The target is a bacterial methylated-DNA--[protein]-cysteine S-methyltransferase.

Target sequence: MILNFVERYLFSSKWLSLEVVWSGGRAVRINLNPKKGNHASNPPEEVSSFFKQLESYLEGNRVNFKLPLDFSKASGFGIKVLEVLGRTDCGETLSYAELAERAGYPKAARAVGRIMAKNPFPIVIPCHRVIGKKGGLAGFAGGIELKKRLLEHESGMTKRL

Starting minibinder: MSKELETAYKELEAATYDLGFAAERYGQNIDSELAEEYKKDLIEVHKEWEKAFKKFKKALAKE

This is the structural model for those sequences.
Amino acid sequence: MILNFVERYLFSSKWLSLEVVWSGGRAVRINLNPKKGNHASNPPEEVSSFFKQLESYLEGNRVNFKLPLDFSKASGFGIKVLEVLGRTDCGETLSYAELAERAGYPKAARAVGRIMAKNPFPIVIPCHRVIGKKGGLAGFAGGIELKKRLLEHESGMTKRL
Amino acid sequence: MSKELETAYKELEAATYDLGFAAERYGQNIDSELAEEYKKDLIEVHKEWEKAFKKFKKALAKE
């Protein structure tokens, strides 16, 4: 039996803090607002590059995040939903029902909402772009204020193409 | 697979996800103030799953 080491790498900024949980050359989870401590230094090139992309994103630039992700624990249904969401652009928003329909499951808005609540890779898979009926912002792992901040930040980017 | 069977299968797939989520959440919170709310959700999604499963069986039988 071969067990991969799990390393945790911290990104901190003025309004966005996250950790990448790294194993076997892939991110197995991204946690928003992580607890301090137990973070390794000297991230691998893939994580370092991702953190540079996050800095560029925070400066107002459109970024196509390139972080290897481990989807081995996601269901086939979950993967289909996450893939559709991952193809959205900055400034785009959609309802749970719209995401469900685009994923090929037009009656599954509630299940899609539950997938969003358990999204293992927030930011890279942009669950913050999924908005409830009447514009509700609940269901984001980083909390309502961070979701609002991310949406406002991305709305400013639409003018830069 | 017919279009009817494919549609029924996808509906069952989504309902199965909901049932698993609701069962796990209720079990993890059985002693909390939210237990009754989560139990009601579990009962509702179980009924929805049963409907999806019956539709799937009907579609399968037509094959």

All the structures and binding effects here come from computation, not measurement.

## Round 1: I43K, V45S, E48K

With I43K, V45S and E48K in the binder, the modelled complex seems far more loosely bound than the starting design, our first parent. All three sit on helix 2. In the parent, I43 has no steady contact, V45 grazes the target's R110 and R114, and E48 forms a salt bridge with R110. Lysine at 48 could turn that attraction into repulsion, but the variant has no reliable pose to check this against.

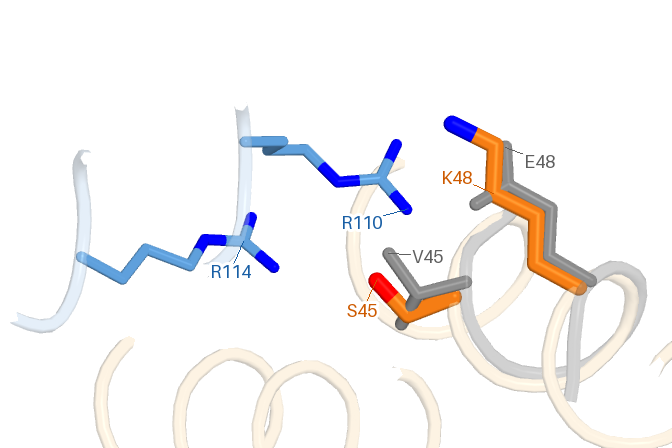
V45S and E48K overlaid on the parent's pose near target R110 and R114, with old side chains gray, new ones orange and target residues blue. Only one of the repeated predictions is pictured each time, with dashes for its possible hydrogen bonds; the discussion ignores those that don't recur across predictions.

## Round 2: E13N, D18N, R25H

With E13N, D18N and R25H, all on helix 1, the predicted association with the target deteriorates sharply. The parent's E13 lies against target F77 and Y105, hydrogen bonding to the former's backbone and to the latter. D18 makes salt bridges with target R110 and R114, while R25 sits near the like-charged R114. No convincing pose emerges, and I suspect that neutralizing two well-connected acids outweighs any relief at 25.

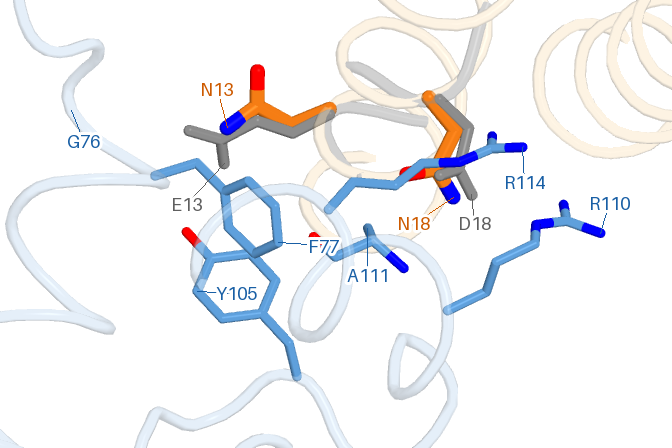
D18N and E13N overlaid on the parent's pose, with target F77, Y105, R110 and R114.

## Round 3: V45S, H46L, E48Y

When you put V45S, H46L and E48Y into helix 2, predicted affinity rises. Where valine only brushed target R110 and R114, the serine hydroxyl hydrogen bonds to both. Y48 trades the R110 salt bridge for a hydrogen bond to the target's K107 backbone, and position 46 has no steady contact either way. Binder D41, already paired with R114, adds a salt bridge and a backbone hydrogen bond to R110, though D18 loses its packing against R114.

The richer polar network around the arginines is a plausible cause, but the credit belongs to the set. Since V45S was also in round 1, its companions evidently matter. This variant becomes the parent.

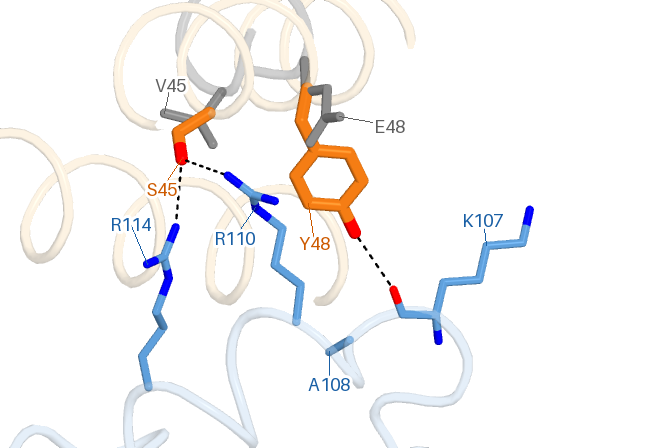
V45S and E48Y beside target K107, A108, R110 and R114.

## Round 4: K10Y

K10Y, on helix 1, comes out as strongly affinity-reducing in the prediction. The parent's K10 rests against Y105 in a target loop, and with tyrosine the binder cannot be placed with confidence. Two aromatic rings might sound like a good match, but this spot may need a slender, flexible chain or a positive charge.

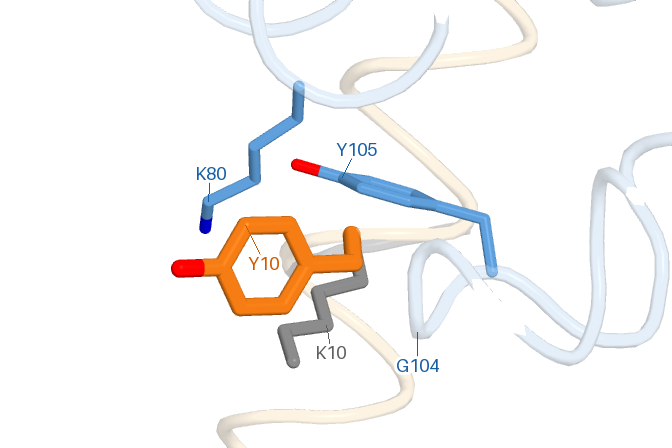
K10Y overlaid on the parent's pose, near target K80, G104 and Y105.

## Round 5: A14F, Y17Q, D41E

The variant carrying A14F, Y17Q and D41E is predicted to associate much less readily than the parent. On helix 1, A14 touches target F77, and Y17 lies across F77, R114 and I115. On helix 2, D41 engages both target arginines, R110 and R114. Crowding at 14, the lost ring at 17 and a longer acid at 41 could each contribute, and there is no dependable pose to separate them.

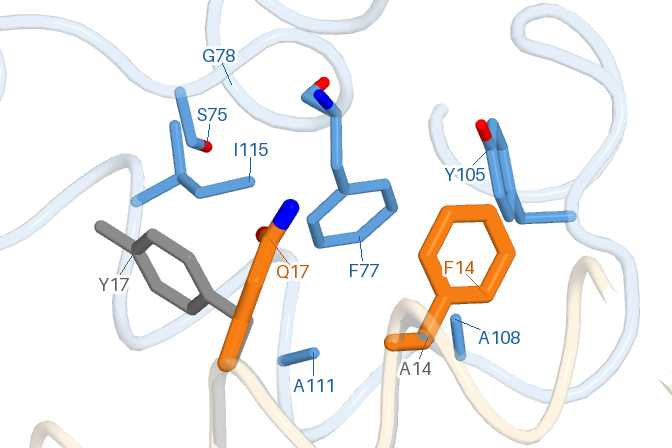
Y17Q and A14F overlaid on the parent's pose, around target F77, Y105 and I115.

## Round 6: E13K, Y17H, D18N

With E13K, Y17H and D18N, the complex is expected to be far looser, and its geometry is uncertain. These helix 1 mutations reverse the charge that hydrogen bonds at target F77 and Y105, shrink the ring covering F77 and I115, and remove the acid paired with R110 and R114. Asparagine keeps roughly the shape of aspartate, but it cannot form a salt bridge.

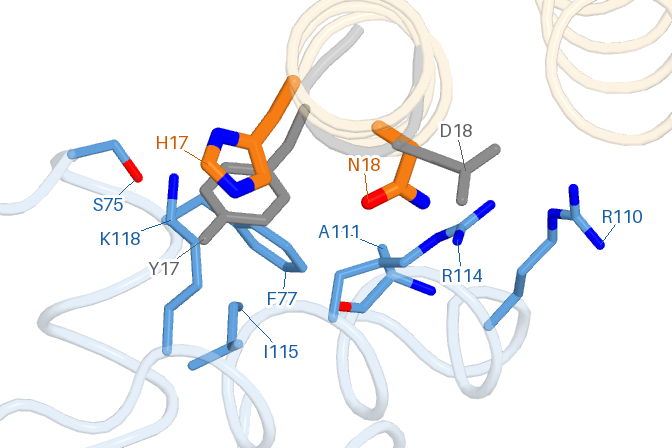
D18N and Y17H overlaid on the parent's pose, with target F77, R110, R114 and I115.

## Round 7: A22S, D41E, Y48D

With A22S, D41E and Y48D, the modelled association seems to deteriorate. There are local gains: S22 on helix 1 hydrogen bonds to target R114, which alanine hardly reached, and D48 forms a salt bridge with R110 in place of tyrosine's bond to the K107 backbone. But E41 only skims R114, giving up both of aspartate's salt bridges and its backbone bond, and binder S45 loses both hydrogen bonds. My reading is that the arginines need precisely placed partners, and extra negative charge does not compensate.

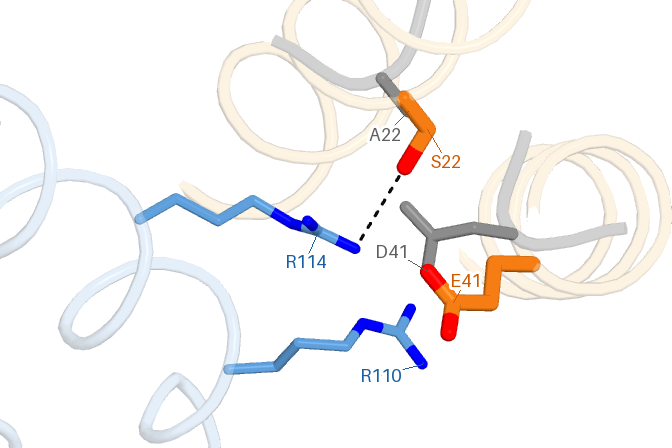
D41E and A22S next to target R110 and R114.

## Round 8: K10R

When you put K10R into the binder, predicted affinity holds about level. Arginine keeps lysine's contact with target Y105 and adds a hydrogen bond to the G104 backbone, but it also comes near the positive K80, so the two effects may cancel. Together with round 4, this suggests that a long, basic side chain suits position 10. The parent keeps its lysine.

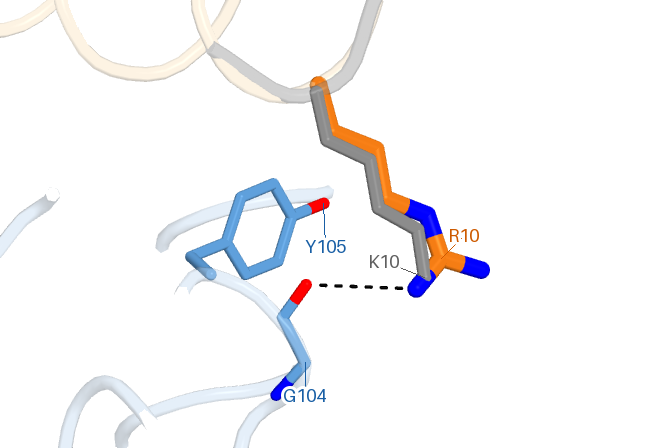
K10R alongside target G104 and Y105.

## Round 9: E13K, D18E, F21W

In the computed comparison, E13K, D18E and F21W together are heavily affinity-reducing, with no trustworthy pose. In the parent, F21 lies on R114, A117 and K118 of a target helix, where tryptophan would need more room. D18E keeps the charge facing R110 and R114 but lengthens its reach. Because E13K also removes the acid bonded to target F77 and Y105, we can't tell whether the two milder swaps would be tolerated alone.

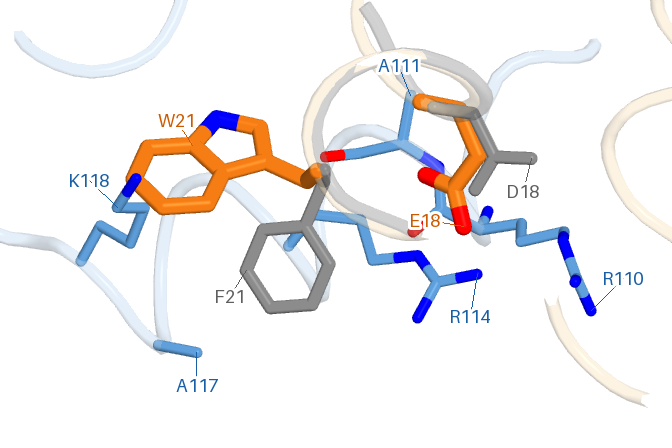
F21W and D18E overlaid on the parent's pose, near target R110, R114, A117 and K118.

## Round 10: A14Y

The A14Y variant is predicted to bind less readily than the parent. Alanine touches only target F77, whereas tyrosine reaches F77, Y105, K107, A108 and A111. Elsewhere in the binder, K10 gains a bond to the target's G104 backbone, D18 shifts its packing from A111 to R114, and D41 loses its backbone bond to R110. The larger residue probably nudges the binder out of its preferred seating, so touching more of the target need not help.

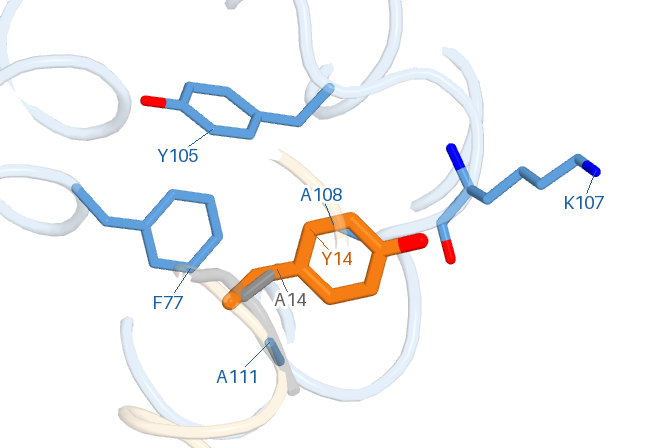
A14Y among target F77, Y105, K107, A108 and A111.

## Round 11: F21R, A22V, Y48E

With F21R, A22V and Y48E, the modelled complex seems much more loosely bound, and no firm pose is found. F21R puts a positive charge where a ring lay against the target's positive R114 and K118, which makes it my main suspect. However, A22V also adds branching near R114, and Y48E removes the tyrosine that bonds to the target's K107 backbone.

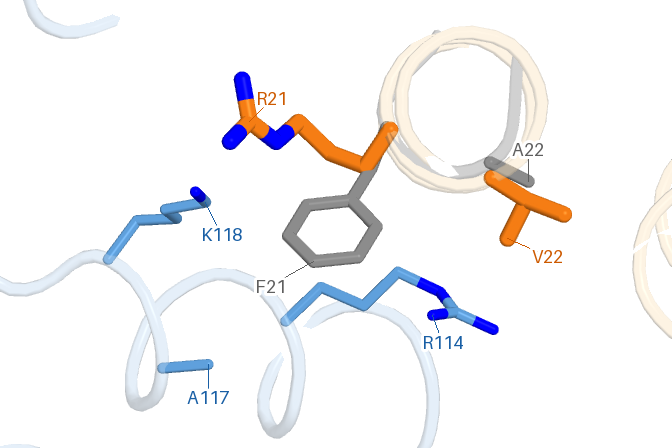
F21R and A22V with target R114, A117 and K118.

## Round 12: A15M, G27A, E44K

With A15M, G27A and E44K, the predicted association improves. M15 on helix 1 reaches target A108, where alanine had no lasting contact, adding a small hydrophobic patch. Position 27 stays off the interface, though alanine generally stabilizes a helix better than glycine does. On helix 2, K44 still leans on target R110 but replaces a salt bridge with a like-charge pairing.

The contacts don't explain how that last change could help, and it may simply be carried by the other two. All three go into the new parent, in which Y48 now rests against R110.

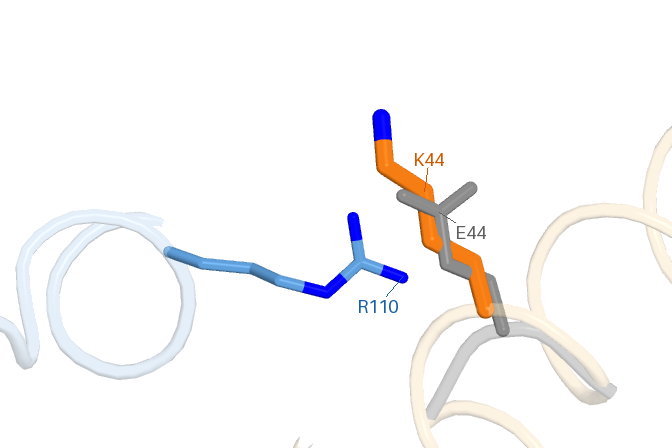
E44K beside target R110.

## Round 13: R25Q, S45A, Y48K

When you introduce R25Q, S45A and Y48K, computed affinity falls steeply. Q25 removes a like-charge pairing with target R114 but makes no steady contact of its own. A45 lacks the hydroxyl that bonded to R110 and R114, and merely brushes R110. K48 still packs against R110, now with a cationic chain instead of a ring. The lost hydrogen bonds are a likely cost, and lysine at 48 is also suspect, having featured in round 1.

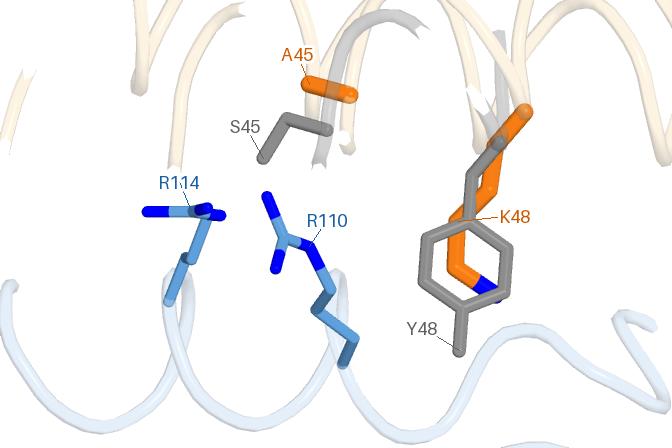
S45A and Y48K facing target R110 and R114.

## Round 14: E13L, Y17K, K44R

The prediction marks E13L, Y17K and K44R as severely affinity-reducing, and leaves the pose unresolved. Leucine's side chain cannot make E13's hydrogen bonds to target F77 and Y105. Lysine at 17 replaces the ring over F77 and I115 and brings positive charge toward R114. K44R preserves the charge beside target R110, so the two helix 1 mutations seem the likelier causes.

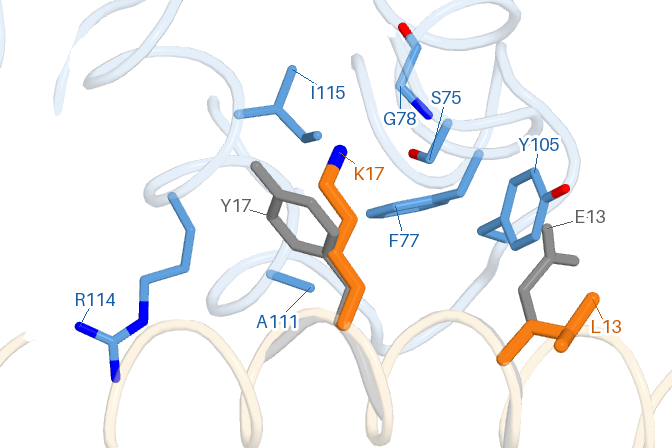
Y17K and E13L overlaid on the parent's pose, around target F77, Y105, R114 and I115.

## Round 15: K10Q, D18Q, S45Q

With K10Q, D18Q and S45Q, the binder is expected to associate far less readily, and it has no well-defined placement. Glutamine can hydrogen bond, but it lacks the charge of K10, which lies on target Y105, and of D18, which pairs with R110 and R114. It is also much longer than the serine serving those arginines at 45. Polarity alone is apparently insufficient at one or more of these sites.

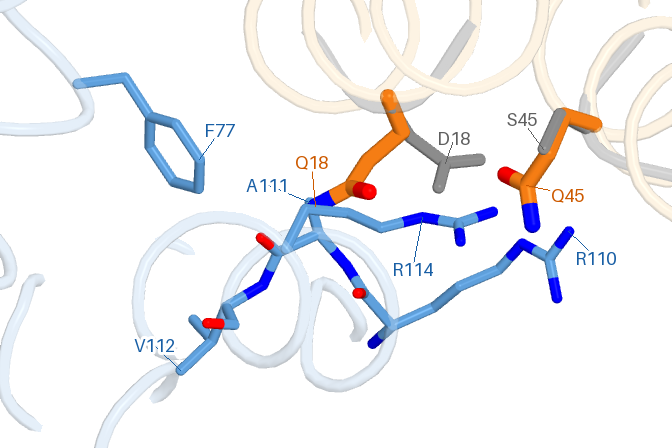
D18Q and S45Q overlaid on the parent's pose, near target R110, A111 and R114.

## Round 16: K10S, E13L, E24D

With K10S, E13L and E24D, the predicted complex is much looser and its arrangement unclear. Serine is probably too short to reach target Y105 as K10 does, and leucine again removes E13's hydrogen bonding. Farther along helix 1, E24D shortens the acid that forms a salt bridge with target K118. Any of these could matter.

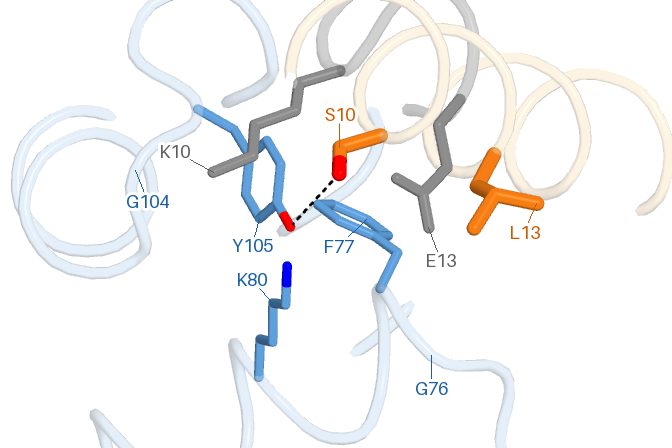
E13L and K10S with target F77, K80, G104 and Y105.

## Round 17: F21L, E24Y, R25K

With F21L, E24Y and R25K, the computed association deteriorates badly, leaving no credible pose. Leucine offers less flat surface than F21 does to target R114 and K118, and tyrosine cannot keep E24's salt bridge with K118. R25K leaves the positive charge near R114 in place. Weakening both contacts with K118 may be what unsettles this end of helix 1.

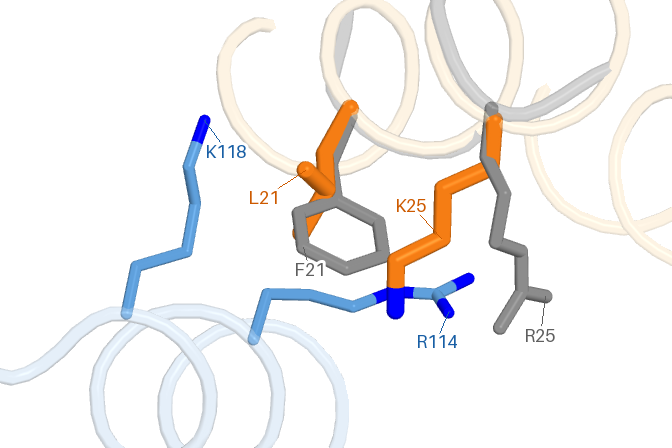
F21L and R25K overlaid on the parent's pose, beside target R114 and K118.

## Round 18: E11Y

When you put E11Y into helix 1, predicted affinity goes up. E11 formed a salt bridge with target K107 in the starting design, but in the current parent it only grazes P106 and K107. Tyrosine packs against K107, plausibly laying its ring along the lysine's hydrocarbon chain, and binder F21 regains a contact with target A117. This single mutation seems to exchange an underused charge for useful packing, and it is carried forward.

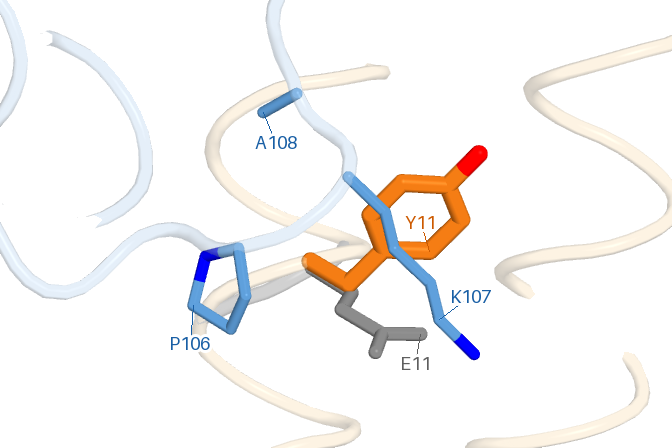
E11Y at target P106, K107 and A108.

## Round 19: A14M

A14M is predicted to be strongly affinity-reducing. The parent's alanine sits against target F77, and methionine, flexible as it is, yields no reliable pose. Alongside tyrosine in round 10 and phenylalanine in the round 5 combination, this suggests there is little spare room at 14. The parent stays.

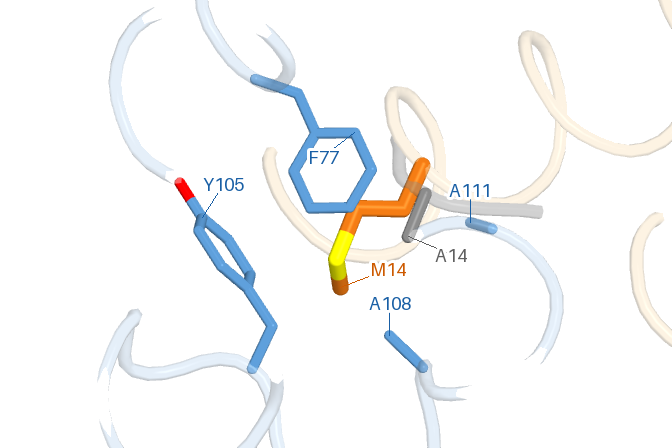
A14M with target F77, Y105, A108 and A111.

## What the target wants

The best design is the round 18 variant, predicted to bind far better than the start, with a confidently modelled interface. It carries E11Y, A15M, G27A, E44K, V45S, H46L and E48Y.

Final sequence: MSKELETAYKYLEAMTYDLGFAAERYAQNIDSELAEEYKKDLIKSLKYWEKAFKKFKKALAKE

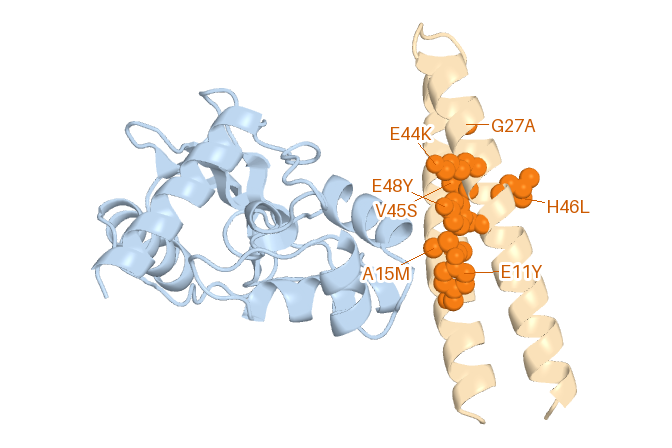
The whole final complex, with the target pale blue, the binder pale orange and side chains that differ from the start as orange spheres.

The predictions favor compact, oxygen-bearing partners for the target's R110 and R114: aspartates at binder positions 18 and 41 and serine at 45, with Y48 lying against R110. Around target F77 and Y105, they favor a long basic residue at 10, a hydrogen-bonding glutamate at 13, a small alanine at 14 and an aromatic ring at 17. Binder F21 and E24 give target K118 packing and a counter-charge, while Y11 and M15 add packing on the target's K107 and A108.

The clearest things to avoid, each tested alone, are bulk at 14 and tyrosine at 10. Replacing E13, Y17, D18, F21, E24 or D41, or putting lysine at 48, also goes with weaker predicted binding, though only in combinations. The site is positively charged, yet the best design gives up three glutamates, so the models favor acids that are well placed over simply having more of them.